# Antibody Fv design against a ParE-like toxin

The target is a type II bacterial toxin-antitoxin system ParE-like toxin domain-containing protein.

Target sequence: MRMFEIRSAKAVRKDLKKLSPEVLKNIKTVHFRNIRENPFQPDELGYAFKGMRSCHFSHKGTSYRIIYEIFEKDELIVIVMIGHREGFYEKLKRRLI

Starting Fv, numbered sequentially along its heavy (H:) and light (L:) chains: VH: EVQLQESGPSLVKPSQTLSLTCSVTGDYLRLNTDNWIRKFPGNKLEYMGYINYYDFSFYNPSLKSRISITRDTSKNQYYLQLNSVTTEDTATYYCARKYGSSYLEYWGQGTTLTVSS VL: DVLMTQTPLSLPVSLGDQASISCRSSQSLVNSNGNNKLEWYLQKPGQSPKLLIYKASNRASGVPDRFSGSGSGTDFTLKISRVEAEDLGVYYCFQSKTSPETFGAGTKLELK

Backbone model:
Amino acid sequence: MRMFEIRSAKAVRKDLKKLSPEVLKNIKTVHFRNIRENPFQPDELGYAFKGMRSCHFSHKGTSYRIIYEIFEKDELIVIVMIGHREGFYEKLKRRLI
Amino acid sequence: EVQLQESGPSLVKPSQTLSLTCSVTGDYLRLNTDNWIRKFPGNKLEYMGYINYYDFSFYNPSLKSRISITRDTSKNQYYLQLNSVTTEDTATYYCARKYGSSYLEYWGQGTTLTVSS
Amino acid sequence: DVLMTQTPLSLPVSLGDQASISCRSSQSLVNSNGNNKLEWYLQKPGQSPKLLIYKASNRASGVPDRFSGSGSGTDFTLKISRVEAEDLGVYYCFQSKTSPETFGAGTKLELK
Repeated sequence: MRMFEIRSAKAVRKDLKKLSPEVLKNIKTVHFRNIRENPFQPDELGYAFKGMRSCHFSHKGTSYRIIYEIFEKDELIVIVMIGHREGFYEKLKRRLI
Repeated sequence: EVQLQESGPSLVKPSQTLSLTCSVTGDYLRLNTDNWIRKFPGNKLEYMGYINYYDFSFYNPSLKSRISITRDTSKNQYYLQLNSVTTEDTATYYCARKYGSSYLEYWGQGTTLTVSS
Repeated sequence: DVLMTQTPLSLPVSLGDQASISCRSSQSLVNSNGNNKLEWYLQKPGQSPKLLIYKASNRASGVPDRFSGSGSGTDFTLKISRVEAEDLGVYYCFQSKTSPETFGAGTKLELK
């Protein structure tokens, strides 16, 4: 399977500013690559977020989430939100409503 | 109920730019994609392109240098711009919206454009 | 581009007949989830196209059970078990597996 192009939704720019430089580098060099290589491996989110997937990782004891959506026919992945695990899905609801 | 309506000119001259508006009323779901399709004389359909909720646009490569699809969510409208038209662009233009299932569920009534000198 | 070949292009029928329309794609329409990204639309005279079938075989909401879709990969069929007057019009297959999405040329279902 060909690798997908990753793009970020506009609101993700604010998410990235809240991350330490170390976490940001790890996301861009490791986690975006992992998503590109195996985009369908995580299960889809439920009901209101159907079609979106969640990538999870930890860095120095803090848990993070990356939410993305796949546009398969266009070979595109859109990063929708990035942040800490705490209160993450409530923040996702607010962003998408 | 969701309703879509195309508006714009019915006649343009060759080399001009066609501009069409799709106005949406009813339910305004954020995670829909907004599409343009046209039907040529002889009933041939062509998928032109779309814009998604994240403002990423995708175009049929046959139109890529001439087409632009944009939207204004505050007006519940999205737009087609087609540059440098020729008589081969004479068609009925439809706007259509996909909801949740990735198929073209809602269609406008269509607007007929003639390109003629 | 994925070429979609429909046969026949014109299908004269009598009311109550069974009708069968074929669609063949130049590439497999099976996506990463195993779904056939093949749809059927009907455009009745004076109306916009309406979705009949998605994922090759699933009827859209409100579509009578006399319509059935079948097939997988590159070969697909739409069947109407008993044609009614409201079924007359042009039927299109449509692939949404690969950009650019493409339609078949259409099959006109008309009275003999």

All structures and binding effects described here are computed, and none has been measured.

## CDR-H1 and CDR-L1

The first mutant, H:R30T, leaves computed binding about the same as in the starting design. H:Arg30, in CDR-H1, lies against the target's C-terminal Ile97 and hydrogen-bonds to its backbone. The shorter threonine only grazes Leu96 and Ile97, which suggests that the arginine's contacts are worth little. The starting sequence remains the working design.

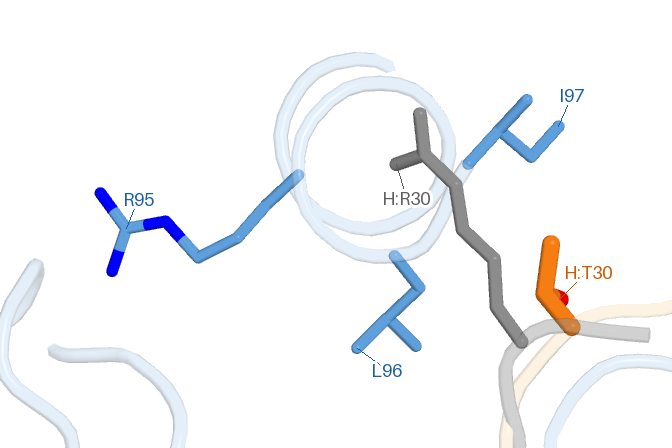
H:R30T beside target Arg95, Leu96 and Ile97, with the old side chain in gray, the new one in orange and target residues in blue. Each close-up shows one of several predicted models, with close polar atoms joined by dashes; only those that persist from model to model count as bonds in the text.

L:S32D, in CDR-L1, is also predicted to make no real difference. L:Ser32 rests on target Phe40 and hydrogen-bonds to Glu72 through both backbone and side chain. Aspartate keeps the Phe40 contact and the backbone bond and adds a salt bridge to target Arg2, while L:Asn31 and L:Asn33 gain contacts with Glu72 and Phe40, respectively. However, it trades the side-chain bond to Glu72 for two negative charges close together. Gains and costs may cancel, and serine stays.

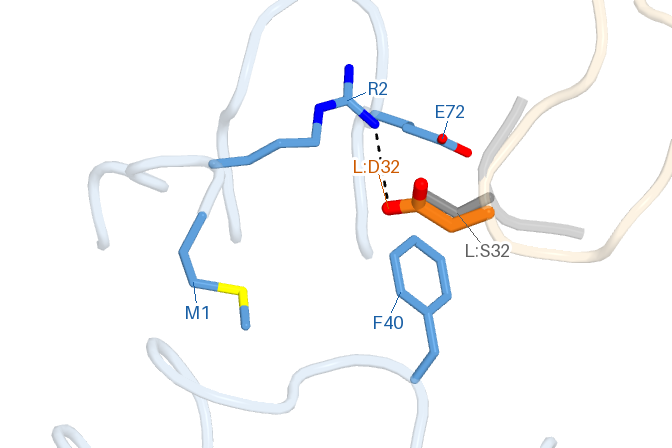
L:S32D with target Met1, Arg2, Phe40 and Glu72.

## CDR-H2 and the target's strands

With H:F56L, computed binding holds steady. Leucine covers the same strand residues as the phenylalanine, target Arg7 and Val78. This spot seems to accept a nonpolar side chain with or without a ring. The mutation is not carried forward.

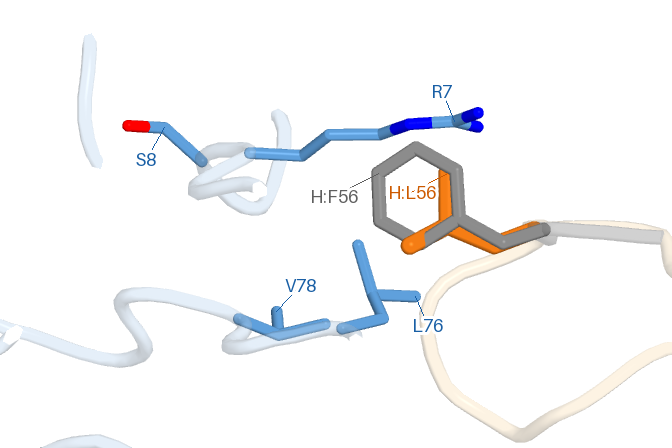
H:F56L with target Arg7, Ser8, Leu76 and Val78.

H:Y54R is predicted to weaken binding sharply. H:Tyr54 sits among target Ala9, Phe71, Val78 and Val80 and hydrogen-bonds to Glu69, so its ring meets a hydrophobic patch while its polar tip has a partner. The arginine mutant cannot be placed reliably on the target, leaving no new contacts to interpret. A flexible, charged side chain is probably a poor substitute for the ring on this patch, and tyrosine is retained.

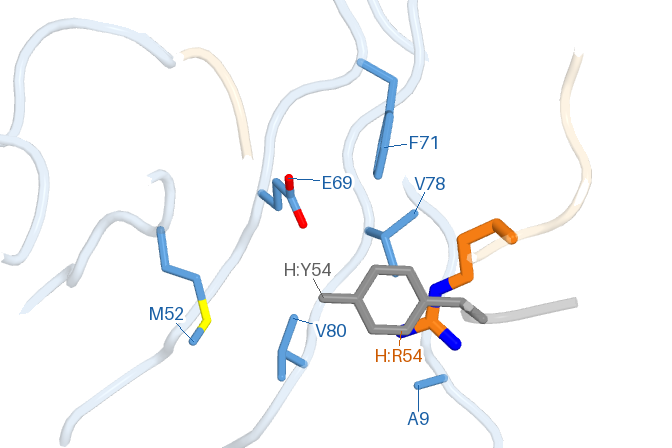
H:Y54R with target Ala9, Met52, Glu69, Phe71, Val78 and Val80.

## Positions 30 and 31 of CDR-H1, and position 54 of CDR-H2

Computed binding is essentially unchanged by H:L31E. H:Leu31 leans on target Met52, whereas glutamate only brushes Lys50. The neighbouring H:Arg30 rearranges: it no longer lies against Ile97, and instead touches Met52, hydrogen-bonds to the Lys50 backbone and forms a salt bridge with Glu69. These new contacts may make up for the lost leucine. The working design keeps H:Leu31.

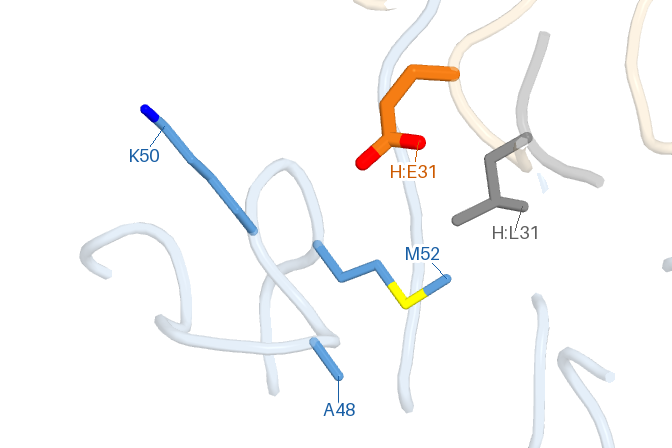
H:L31E with target Ala48, Lys50 and Met52.

H:R30S is predicted to bind about as well as the working design. Like threonine, serine gives up the hold on target Ile97 and makes only glancing contact with it and Leu96. In CDR-H2, H:Tyr53 comes to rest against target Glu69. The exchange brings no advantage and is not kept.

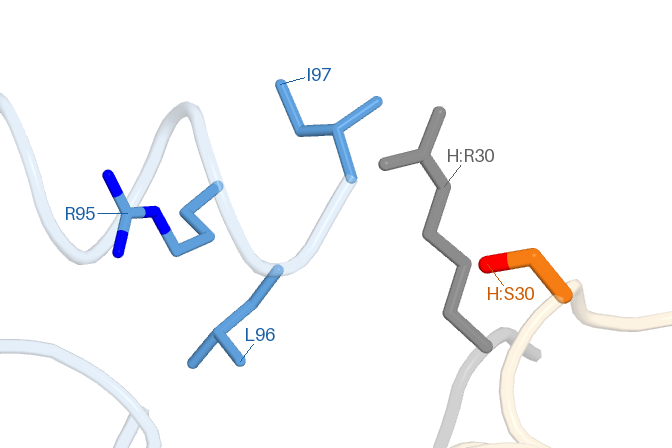
H:R30S with target Arg95, Leu96 and Ile97.

For H:Y54K, computed binding goes down steeply. The tyrosine's hydrophobic contacts and its hydrogen bond to target Glu69 are given up, and once more no trustworthy binding mode emerges. Lysine and arginine could each pair with Glu69 in principle, yet neither stands in for tyrosine. The likely lesson is that covering the nonpolar patch matters more here than matching the nearby charge. H:Tyr54 stays.

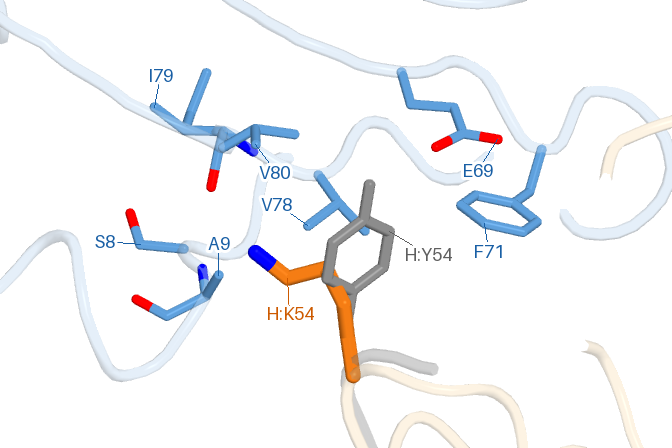
H:Y54K, laid onto the earlier design's pose, with target Ser8, Ala9, Glu69, Phe71, Val78, Ile79 and Val80.

H:R30Q has no appreciable effect on computed binding. Glutamine makes no lasting contact with the target in place of the arginine's bond to Ile97, and H:Tyr53 again settles against target Glu69. With threonine, serine and glutamine all tolerated, position 30 looks peripheral. The working design is still the starting sequence.

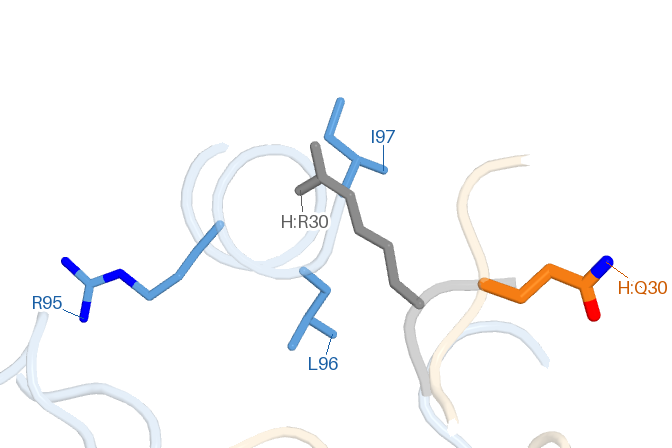
H:R30Q with target Arg95, Leu96 and Ile97.

## Around target Phe71, Lys73 and Asp74

H:K98R, in CDR-H3, is predicted to strengthen binding. The lysine has no persistent contact with the target, and the arginine's only notable neighbour there is Lys73, a charge of the same sign that would ordinarily repel it. The contacts therefore do not explain the gain. An effect on the shape of the loop is possible but unproven. This mutant becomes the working design.

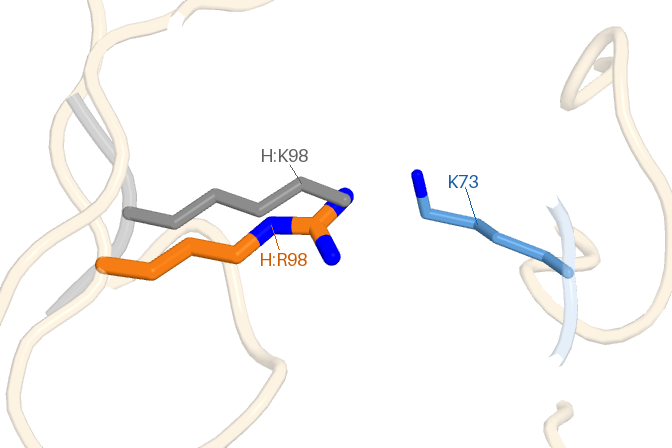
H:K98R with target Lys73.

Adding H:Y50W makes computed binding go down by a wide margin. H:Tyr50, in CDR-H2, lies against target Lys73 and Asp74 and hydrogen-bonds to both. Tryptophan keeps only a packing contact with Asp74. The disturbance spreads along the loop, as H:Tyr54 loses target Ala9 and H:Phe58 loses Asp74 and Leu76. The larger ring has no hydroxyl, and it probably cannot satisfy this charged pair as tyrosine does. The mutation is dropped.

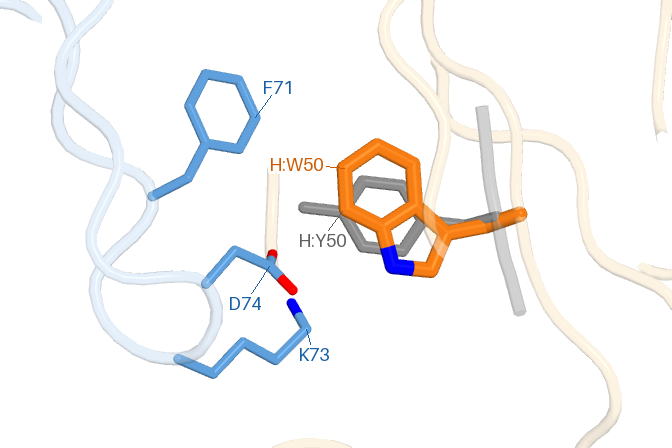
H:Y50W with target Phe71, Lys73 and Asp74.

L:T98S, in CDR-L3, neither raises nor lowers computed binding to any clear degree. Threonine and serine both just skim target Lys73, so the methyl group that distinguishes them seems unimportant. Elsewhere, H:Tyr53 loses a hydrogen bond to the backbone of target Leu96 at no evident cost. Threonine is retained.

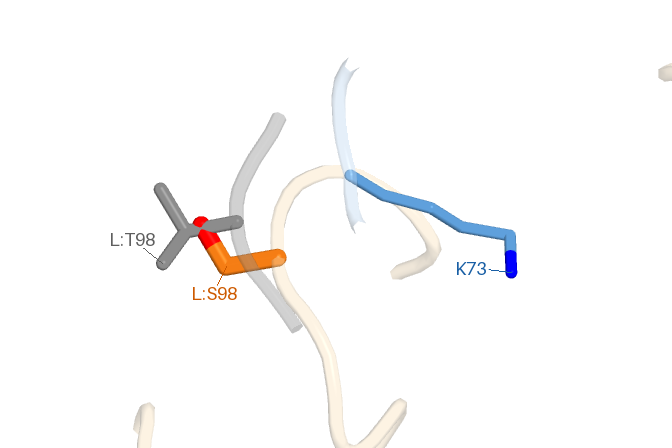
L:T98S with target Lys73.

Computed binding goes up with H:T33N, in CDR-H1. Both the old and the new side chain make only faint contact with target Phe71, so direct contacts offer no explanation. Replacing a β-branched residue with asparagine could alter how the loop sits, though that is conjecture. H:T33N joins H:K98R in the working design.

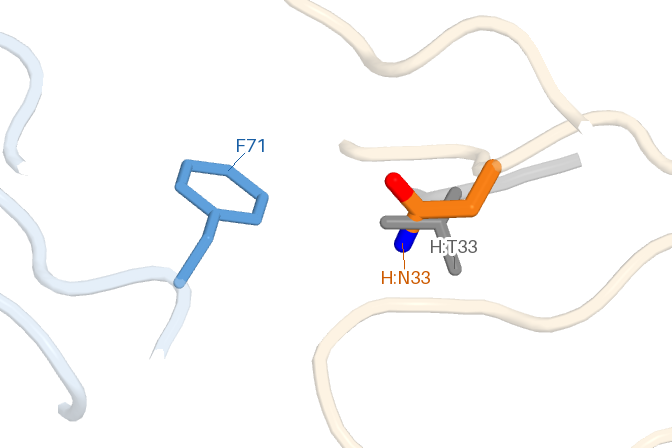
H:T33N with target Phe71.

## CDR-H3 and the target's Ala48 to Met52 loop

H:G100R is predicted to strengthen binding relative to that double mutant. H:Gly100 has no side chain and no regular contact with the target. Arginine reaches across to hydrogen-bond with the backbone of target Ala48 and Lys50, lies along Met52 and forms a salt bridge with Glu69. H:Leu31 also gains contact with target Leu96.

The site plausibly suits arginine because the guanidinium group can serve backbone carbonyls and a carboxylate together, while the aliphatic stem meets the methionine. H:Arg30 found much the same site in the H:L31E mutant. Unlike the arginine at position 54, this one approaches Glu69 without sacrificing an aromatic contact. The mutation is carried forward.

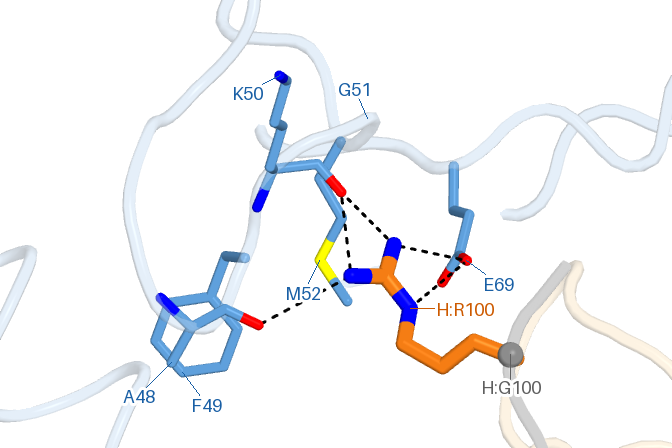
H:G100R with target Ala48, Phe49, Lys50, Gly51, Met52 and Glu69.

## Position 50 of CDR-H2

In the working design with H:Arg100, H:Y50W is again predicted to weaken binding greatly. This time tryptophan lies against target Phe71, Lys73 and Asp74, while H:Tyr53 loses its contact with Phe71. The hydrogen bonds that tyrosine makes to Lys73 and Asp74 are missing in both tryptophan mutants. That shared loss points to the hydroxyl as important, although the ring's extra bulk may also contribute. H:Tyr50 stays.

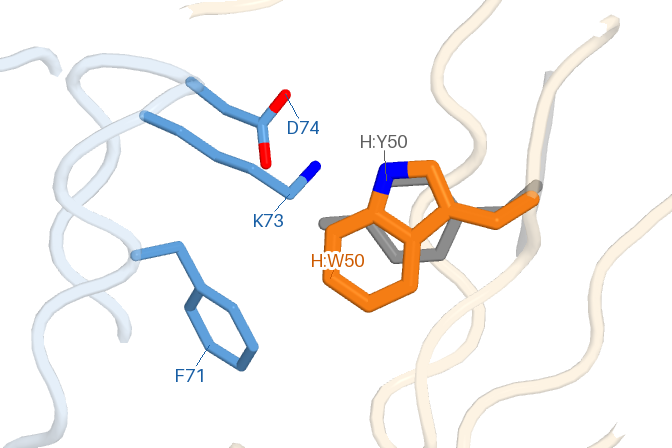
H:Y50W with target Phe71, Lys73 and Asp74.

## CDR-H1 and the target's C-terminus

H:L31V makes computed binding go down. In the current working design H:Leu31 rests on target Leu96, which the shorter valine hardly reaches, and H:Arg30 also loses its contact with Ile97. Leucine's reach may help seat this loop against the target's tail. Glutamate was tolerated here earlier, but in a different background and with H:Arg30 finding other partners, so the position does not always require leucine. The mutation is not kept.

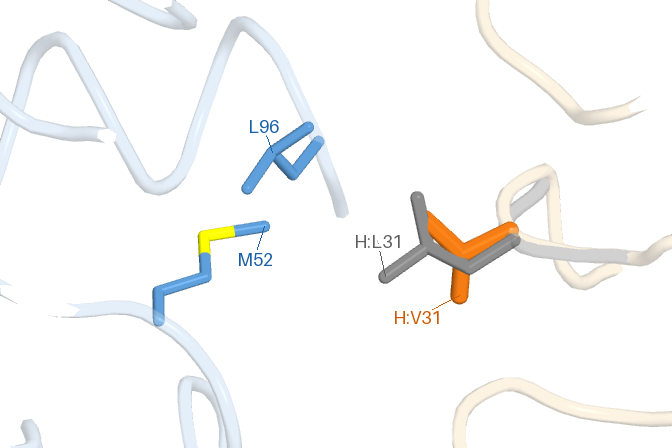
H:L31V with target Met52 and Leu96.

Repeating H:R30S in this background leaves computed binding about level. H:Arg30 now hydrogen-bonds to the backbone of target Arg95 and lies against Leu96 and Ile97. Serine instead bonds to the Leu96 backbone, and H:Leu31 loses its contact with Leu96. The new bond may offset the losses. Since the leucine contact can go here without penalty, its loss may be only part of the reason for the valine result. Arginine is retained.

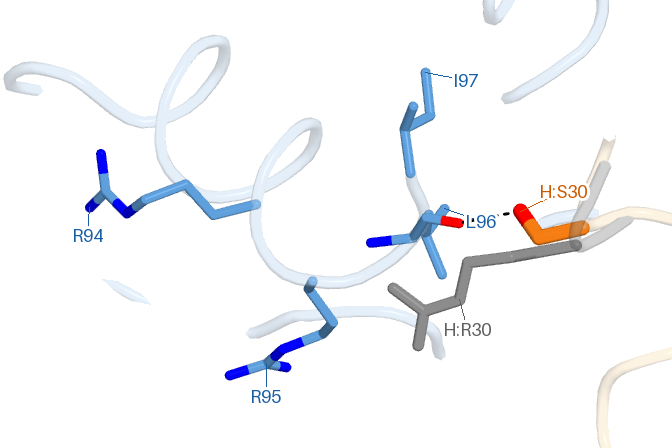
H:R30S with target Arg94, Arg95, Leu96 and Ile97.

## The resulting design

The best design carries H:T33N, H:K98R and H:G100R. It is predicted to bind far more strongly than the starting Fv, and its interface is modelled with confidence.

Final sequence: VH: EVQLQESGPSLVKPSQTLSLTCSVTGDYLRLNNDNWIRKFPGNKLEYMGYINYYDFSFYNPSLKSRISITRDTSKNQYYLQLNSVTTEDTATYYCARRYRSSYLEYWGQGTTLTVSS VL: DVLMTQTPLSLPVSLGDQASISCRSSQSLVNSNGNNKLEWYLQKPGQSPKLLIYKASNRASGVPDRFSGSGSGTDFTLKISRVEAEDLGVYYCFQSKTSPETFGAGTKLELK

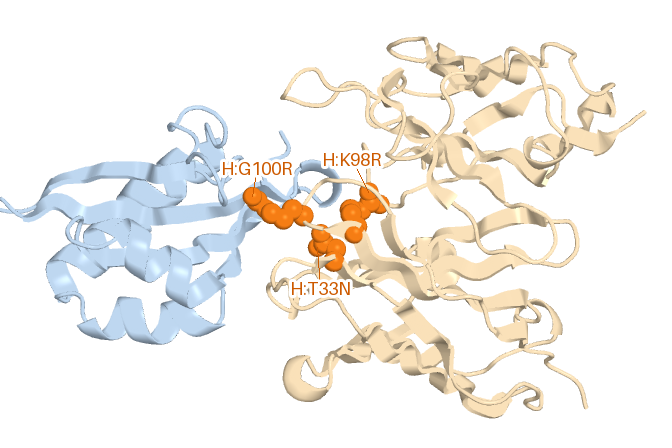
The whole final complex, with the target in pale blue, the binder in pale orange and the side chains that differ from the start as orange spheres.

## What this target wants from a binder

The predictions favor keeping the two tested tyrosines of CDR-H2. H:Tyr54 covers the hydrophobic patch of target Ala9, Phe71, Val78 and Val80 while bonding to Glu69, and H:Tyr50 bonds to target Lys73 and Asp74. They also favor arginine at H:100, where a long, positive side chain can join target Glu69 to the Ala48 to Met52 loop. H:Arg98 and H:Asn33 are favored too, for reasons their contacts do not reveal.

H:Asn52, H:Tyr53, H:Phe58, L:Ser99 and L:Glu101 contribute aromatic and polar contacts across target Glu69, Phe71, Lys73, Asp74 and Leu76, but they were never mutated, so their importance is untested. There is predicted latitude for threonine, serine or glutamine at H:30, leucine at H:56, aspartate at L:32 and serine at L:98, though none offers a gain.

The predictions argue against arginine or lysine at H:54, against tryptophan at H:50 and, in the final background, against shortening H:Leu31 to valine. They favor adding a positive charge near target Glu69 from a previously idle position while leaving the aromatic contacts intact.